A phenylalanine on one of the target's helices is the most distinctive residue of this site, a large aromatic ring among leucines, isoleucines and a few polar groups. The target is an HK97 gp10 family phage protein from a Candidatus Bathyarchaeota archaeon, and the binder is a nanobody.

Target sequence: MNSTAKQRRKEKDWRGRQKDMSVEVGLEVIGVEELKAKLEQLDSSLKRKVSEKLAEIGNLIKKRARQLAPVRTGRLRASIYSQLVNWTLTIGASAPCARYLEFGTRWIRPRHFLLNAIGENLAKIDGTIRAAVYSAVSEAKT

Starting nanobody: QVQLQESGGGLVQPGGSLRLSCAASGTILKPLILGWYRQAPGKERELVASIDIEGGTDYAESVEGRFTISRDNVKNTLYLQMNSLKPEDTAMYYCRDKYRDSWGQGTQVTVSS

Predicted structure:
Amino acid sequence: MNSTAKQRRKEKDWRGRQKDMSVEVGLEVIGVEELKAKLEQLDSSLKRKVSEKLAEIGNLIKKRARQLAPVRTGRLRASIYSQLVNWTLTIGASAPCARYLEFGTRWIRPRHFLLNAIGENLAKIDGTIRAAVYSAVSEAKT
Amino acid sequence: QVQLQESGGGLVQPGGSLRLSCAASGTILKPLILGWYRQAPGKERELVASIDIEGGTDYAESVEGRFTISRDNVKNTLYLQMNSLKPEDTAMYYCRDKYRDSWGQGTQVTVSS
């Protein structure tokens, strides 16, 4: 299905990534500034519960990404991380090969081990954020 | 649950151009992979082009070099620039959010002399 675009991405990735041997990947799943402002207005107890839930989902995504990752040496898998800071949830991998395995090269099909792991959990993240926003709006209005 | 709304379809002569748009709303998280699909009368829906959140693209062979997919992550809008249109491009065009498996209602493109 995606073979034609892979050839073009492979050439661009190959040239760019060959020059930068330490190419990591960090995908921001949550990072909308308007959302951050609303979440900061929640009372402390609710903020803590929402933050803990999002961090838990991030950890599930990390574990799933490790299962999906190519498993030649384990270094890539060990480099997969989940981070929640200032309402920004980031799922990434810091191994030198991470970007070209995730998005592909001229010679390698994209594995999408991060994108697939995130995608499988989007409903959980959407639901958690939607519930938190609903709570914030309800309390603010009356 | 994401809401997708296509626009920009219409009637155009062979060799003409159209630009389709798809507005995504109802979700706080940016779509990770978006795509355009099309369905001609009597045919199955087929992928036309897709784009991931890093801007990587994939095109069907029948449209490569003529169509360009792009996305505006600030407006949460997907585009399809269609150049050098042919009668065989006549179809209903749909926007899709891959991981949510959500579809728009479609916009009709008709290429006829």

The structures and binding effects are all computed, not measured, so they may be mistaken. Numbering runs sequentially along each chain, with no antibody scheme.

At the start, the binder's CDR1 lies along an aliphatic stretch of the target, CDR2 meets target F103, and CDR3 reaches target N116 and D126.

The first variant is D52→Q + Y59→P, both in CDR2. D52 rests against target F103, while Y59 has no lasting contact. In two words, the prediction is much worse. No reliable bound structure emerges. Glutamine may be too long, or proline may disrupt the backbone, but the two can't be separated.

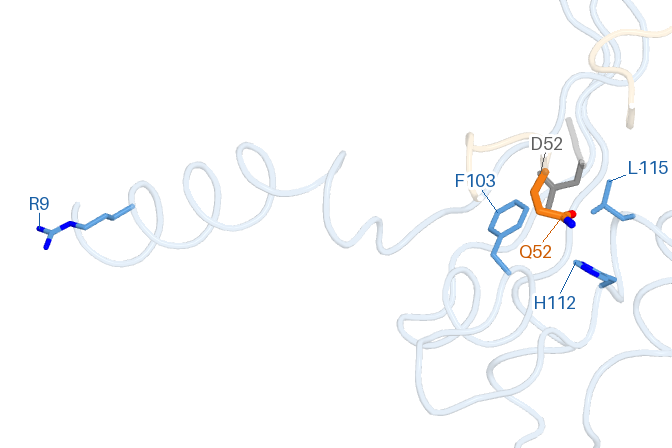
D52→Q with target R9, F103, H112 and L115, showing the old side chain in gray, the new in orange and the target in blue. These views use one predicted model apiece and draw its polar contacts as dashes; only those that persist from model to model count as bonds in the text.

D52→N + Y99→F changes the same aspartate along with a CDR3 tyrosine that lies on target L115, N116 and G119 and hydrogen-bonds to N116. Affinity is estimated to be far below that of the starting design. The model can't place this binder with confidence, so contacts offer no explanation.

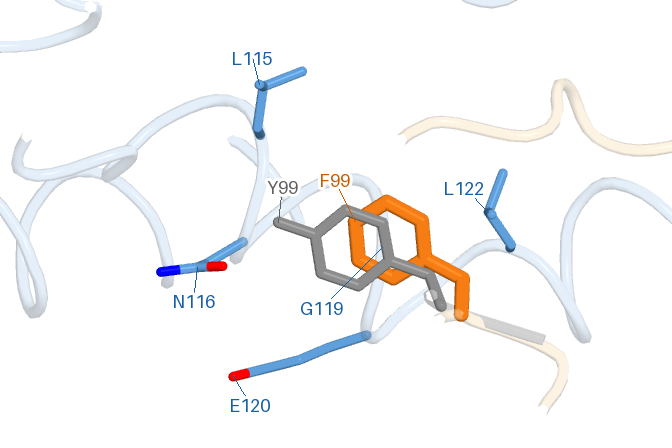
Y99→F, overlaid on the earlier pose, with target L115, N116 and G119.

L32→F + Y99→N replaces that tyrosine and a CDR1 leucine nestled against target L115 and I118. Predicted affinity worsens sharply. Again there is no trustworthy pose. A rigid ring could crowd the leucine's spot, and asparagine would cover less of the helix than tyrosine.

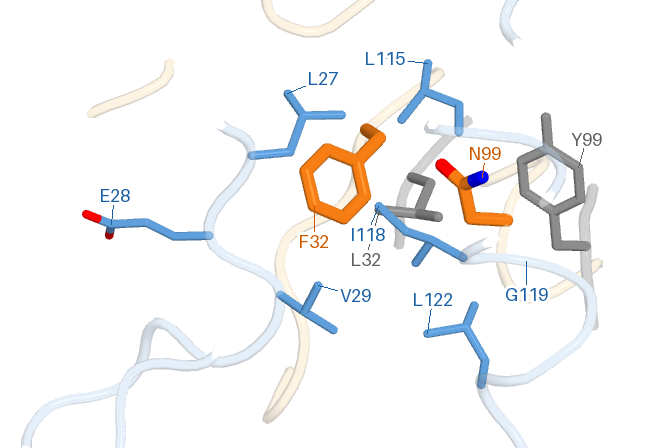
L32→F + Y99→N with target L115, I118, G119 and L122.

I28→K + Y99→F removes the tyrosine's hydroxyl and swaps out a CDR1 isoleucine that touches target L35 and I129. My call from the model is that binding is about flat, so the starting design stays. The binder shifts, K28 finds no stable partner, and F99 keeps the tyrosine's packing without the hydrogen bond. That suggests the ring matters more than the hydroxyl, and casts suspicion on D52→N in the earlier pair.

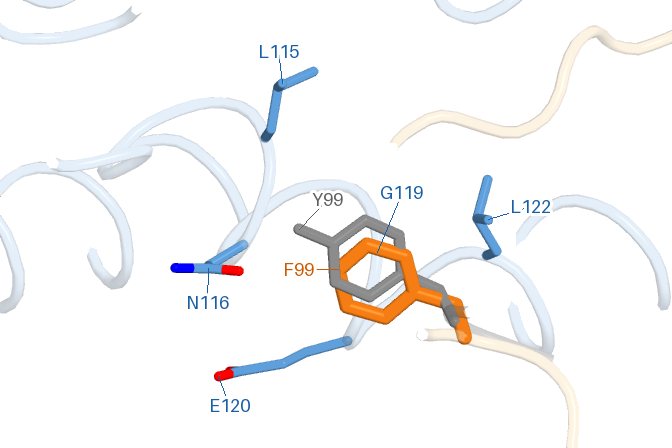
Y99→F with target L115, N116 and G119.

In K30→P + E54→G, the CDR1 lysine has no regular partner, while the CDR2 glutamate contacts target L27 and F103 and forms a salt bridge with target R99. This variant is predicted to bind more tightly, and becomes the best design so far. The pose moves, P30 makes no steady contact, and G54 only grazes F103, but binder D52 now hydrogen-bonds to target H112. Proline may stiffen CDR1, or glycine may let CDR2 settle. Both mutations carry forward.

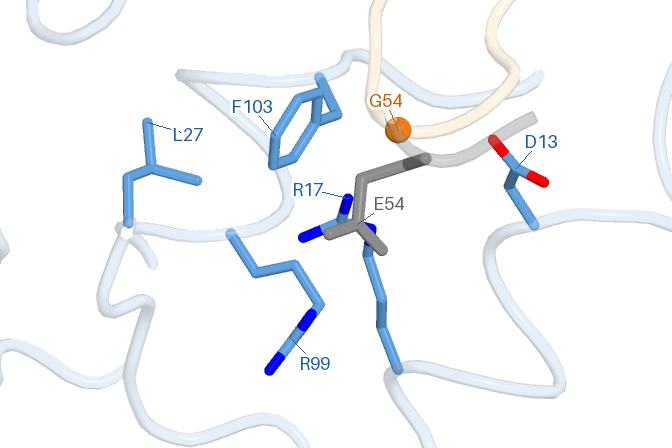
E54→G with target L27, R99 and F103.

K98→W alters a CDR3 lysine that has no consistent contact with the target. If I had to sum up the prediction in a word, it'd be worse. The tryptophan finds no partner either, and the binder repositions. It even gains contacts elsewhere, including binder I53 with target L115, so the contacts don't explain the drop.

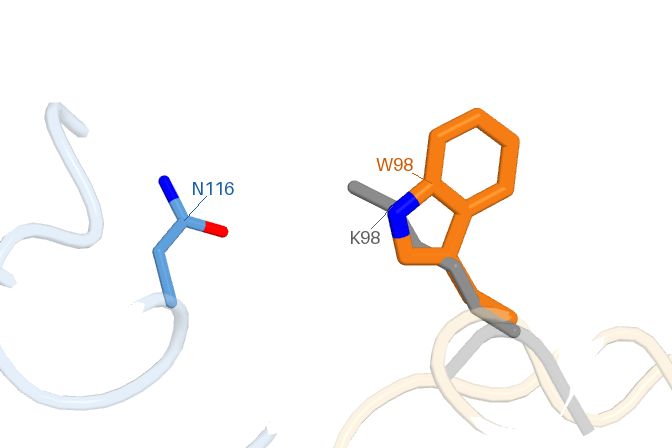
K98→W with target N116.

D52→W replaces the aspartate that leans on target F103 and hydrogen-bonds to H112. Estimated affinity is far lower than for the best design so far. In a shifted pose, W52 still touches F103 and binder R100 picks up target L122, but the hydrogen bond is gone. This spot probably needs a small polar group, despite its aromatic neighbor.

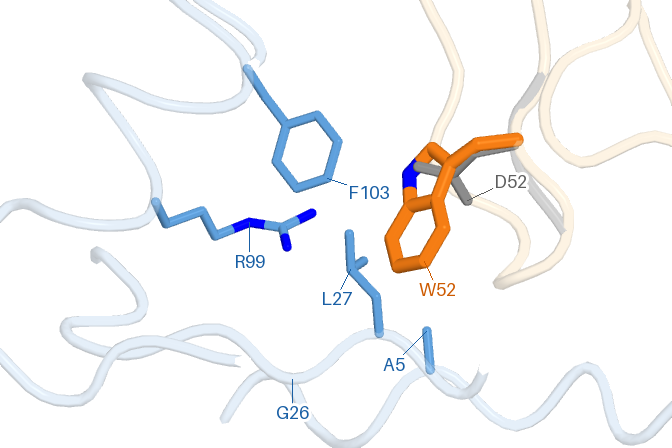
D52→W, with the old binder overlaid on the new pose, near target L27, R99 and F103.

G54→F puts a ring where glycine just brushes target F103. Modelled affinity falls steeply. F54 does pack against target L27 and F103, yet binder D52 loses its hydrogen bond to H112. That bond was also absent with glutamate at 54, so I suspect a sizeable side chain here holds CDR2 out of position.

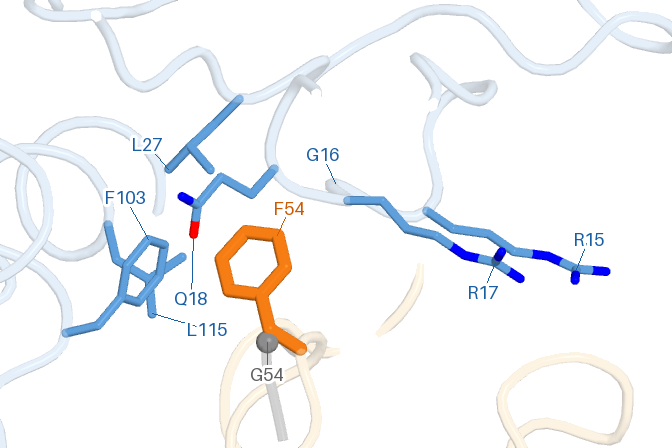
G54→F with target L27, F103 and L115.

D52→W + Y99→K changes the binder's hydrogen-bond partners for target H112 and N116. The computed call is that binding is way down. The pose shifts, W52 lies on H112 and L115, and K99 bonds to N116 without the tyrosine's packing. Binder L32 also leaves target L122, though binder L29 and R100 gain contacts. D52→W was already very costly alone, so the lysine's share is unclear.

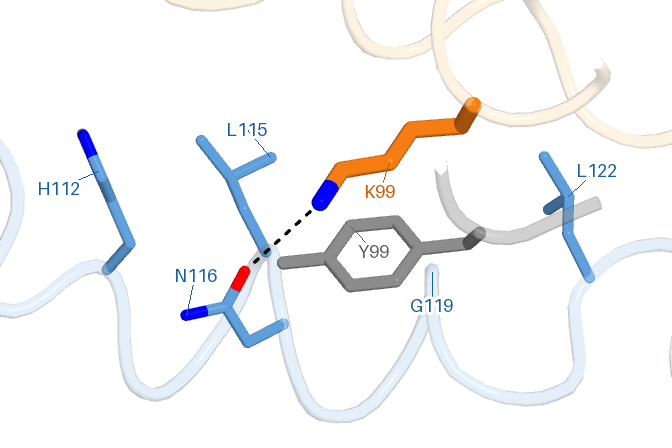
Y99→K with target L115, N116 and G119.

Y99→E changes only the tyrosine covering target L115, N116 and G119. This variant is expected to bind far more weakly than the best design so far. No dependable pose is found. Glycine in a helix leaves a shallow surface that a ring can cover, and a carboxylate is probably a poor substitute over G119.

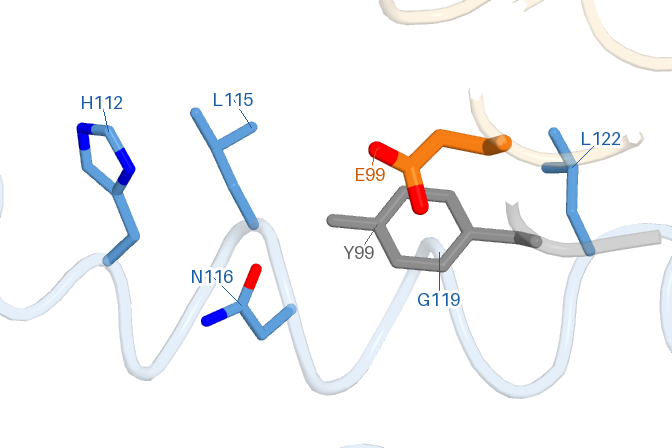
Y99→E with target L115, N116 and G119.

I28→V + L32→S shortens two CDR1 side chains. I28 now touches target L35, I129 and R130, and L32 touches L115, I118 and L122. In short, the prediction is much worse. The model settles on no convincing complex. Lost hydrophobic burial is a plausible cause, though neither mutation is tested alone.

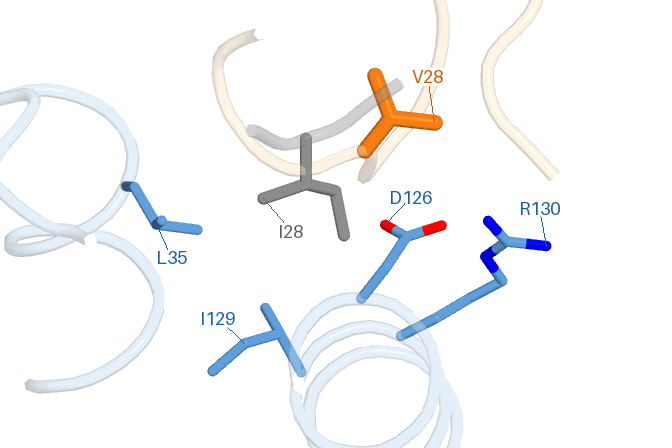
I28→V with target L35, I129 and R130.

G55→S + R100→L changes a CDR2 glycine with no stable contact and the CDR3 arginine that forms a salt bridge with target D126. Affinity is estimated to fall far short of the best design so far. S55 stays unengaged, while binder I53 gains target L115. L100 gives up the bridge and packs against target L122, which binder L32 no longer reaches. The new leucine may displace L32, or serine may strain the CDR2 turn.

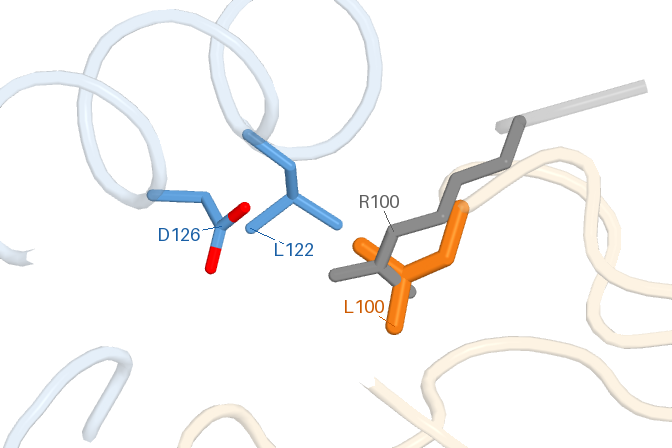
R100→L with target L122 and D126.

P31→L replaces a CDR1 proline that makes no persistent contact. Predicted affinity improves, and the mutation joins the best design so far. L31 doesn't engage the target either, but its neighbors rearrange. Binder L29 trades target V29 for D126, P30 picks up V29, and I33 reaches H112. Binder I28 loses target R130, and the salt bridge from R100 to D126 goes, so that bridge looks dispensable. Removing the proline probably frees the loop to fit differently.

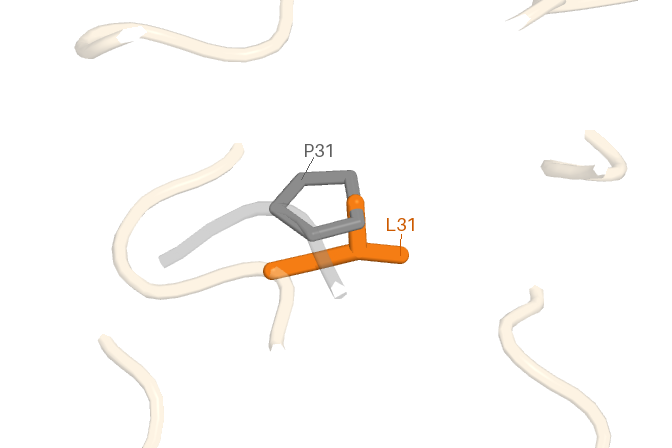
P31→L, with no target residue near enough to draw.

L29→M changes the CDR1 leucine seated against target L122, I125 and D126. The model's call is that binding is down. Methionine keeps those partners and adds target V29, but the backbone of binder G26 loses its hydrogen bond to target R130. The longer side chain may nudge the start of the loop away.

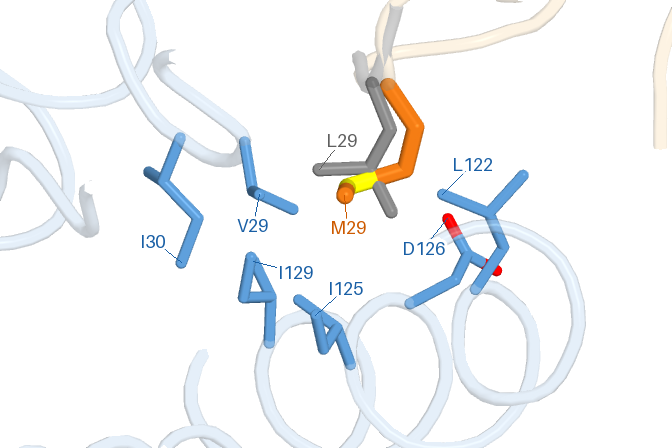
L29→M with target V29, L122, I125 and D126.

L29→E puts a charge into the same seat by target L122, I125 and D126. It is predicted to bind much less tightly than the best design so far. Glutamate only skims target V29, L122 and D126, and the backbone bond to R130 is lost again. An acid is likely unwelcome among hydrophobic residues and beside an aspartate.

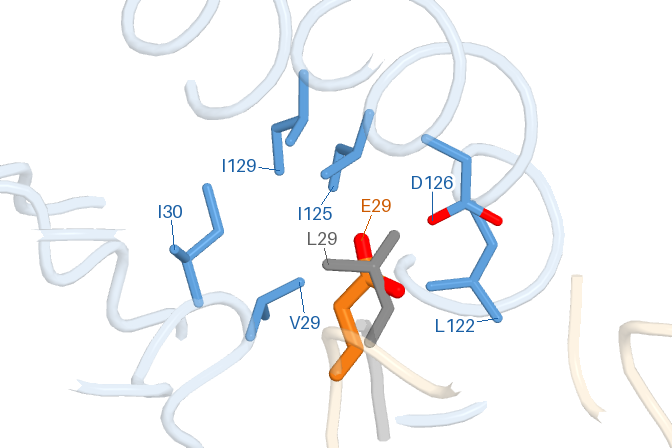
L29→E with target V29, L122, I125 and D126.

G26→D + I33→F changes both ends of CDR1, where G26 bonds to target R130 through its backbone and I33 touches target H112 and L115. In a word, the prediction is better, and both mutations are kept. D26 retains the backbone bond and adds a salt bridge to R130, while F33 keeps H112 and lets go of L115. Binder I28 gains target D126, and binder R100 gains L122. The charge pair, the ring against histidine, or both could be responsible.

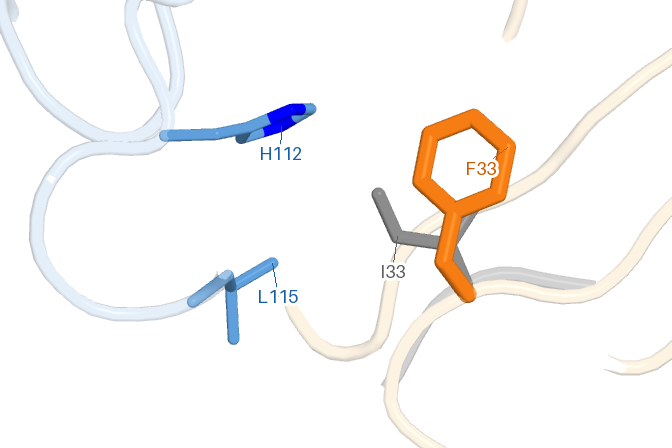
I33→F with target H112 and L115.

That makes the overall best design G26→D + K30→P + P31→L + I33→F + E54→G. It is predicted to bind far better than the start, with a confidently modelled interface.

Final sequence: QVQLQESGGGLVQPGGSLRLSCAASDTILPLLFLGWYRQAPGKERELVASIDIGGGTDYAESVEGRFTISRDNVKNTLYLQMNSLKPEDTAMYYCRDKYRDSWGQGTQVTVSS

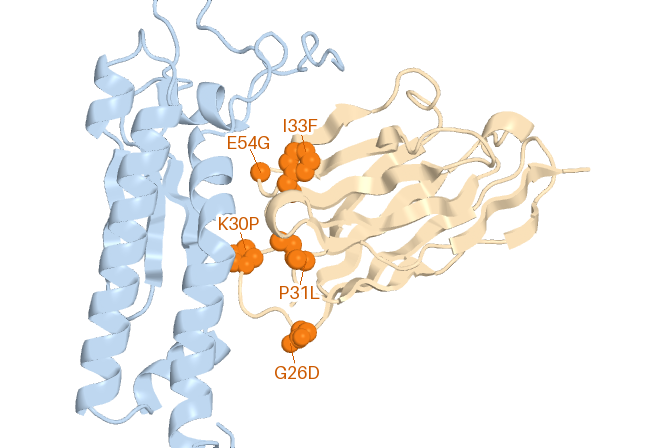
The final complex, with the target in pale blue, the binder in pale orange and the mutated side chains as orange spheres.

For this target, the predictions favor aliphatic side chains at binder 28, 29 and 32, covering the helical surface from target L115 to I129. Leucine at 29 beats both methionine and glutamate, though 28 tolerates lysine in one pairing. They also favor an aromatic ring at binder 99 over target L115, N116 and G119, and aspartate at 52 bonded to target H112, with glycine at 54 apparently leaving it room.

Around that core, the predictions prefer leucine to proline at binder 31. Proline at 30, aspartate at 26 facing target R130, and phenylalanine at 33 against H112 are each supported only as half of a pair. The things to avoid are bulky rings at binder 52, 54 or 98, an acid at 29 or 99, and extra packing that costs the hydrogen bonds to target H112 or R130.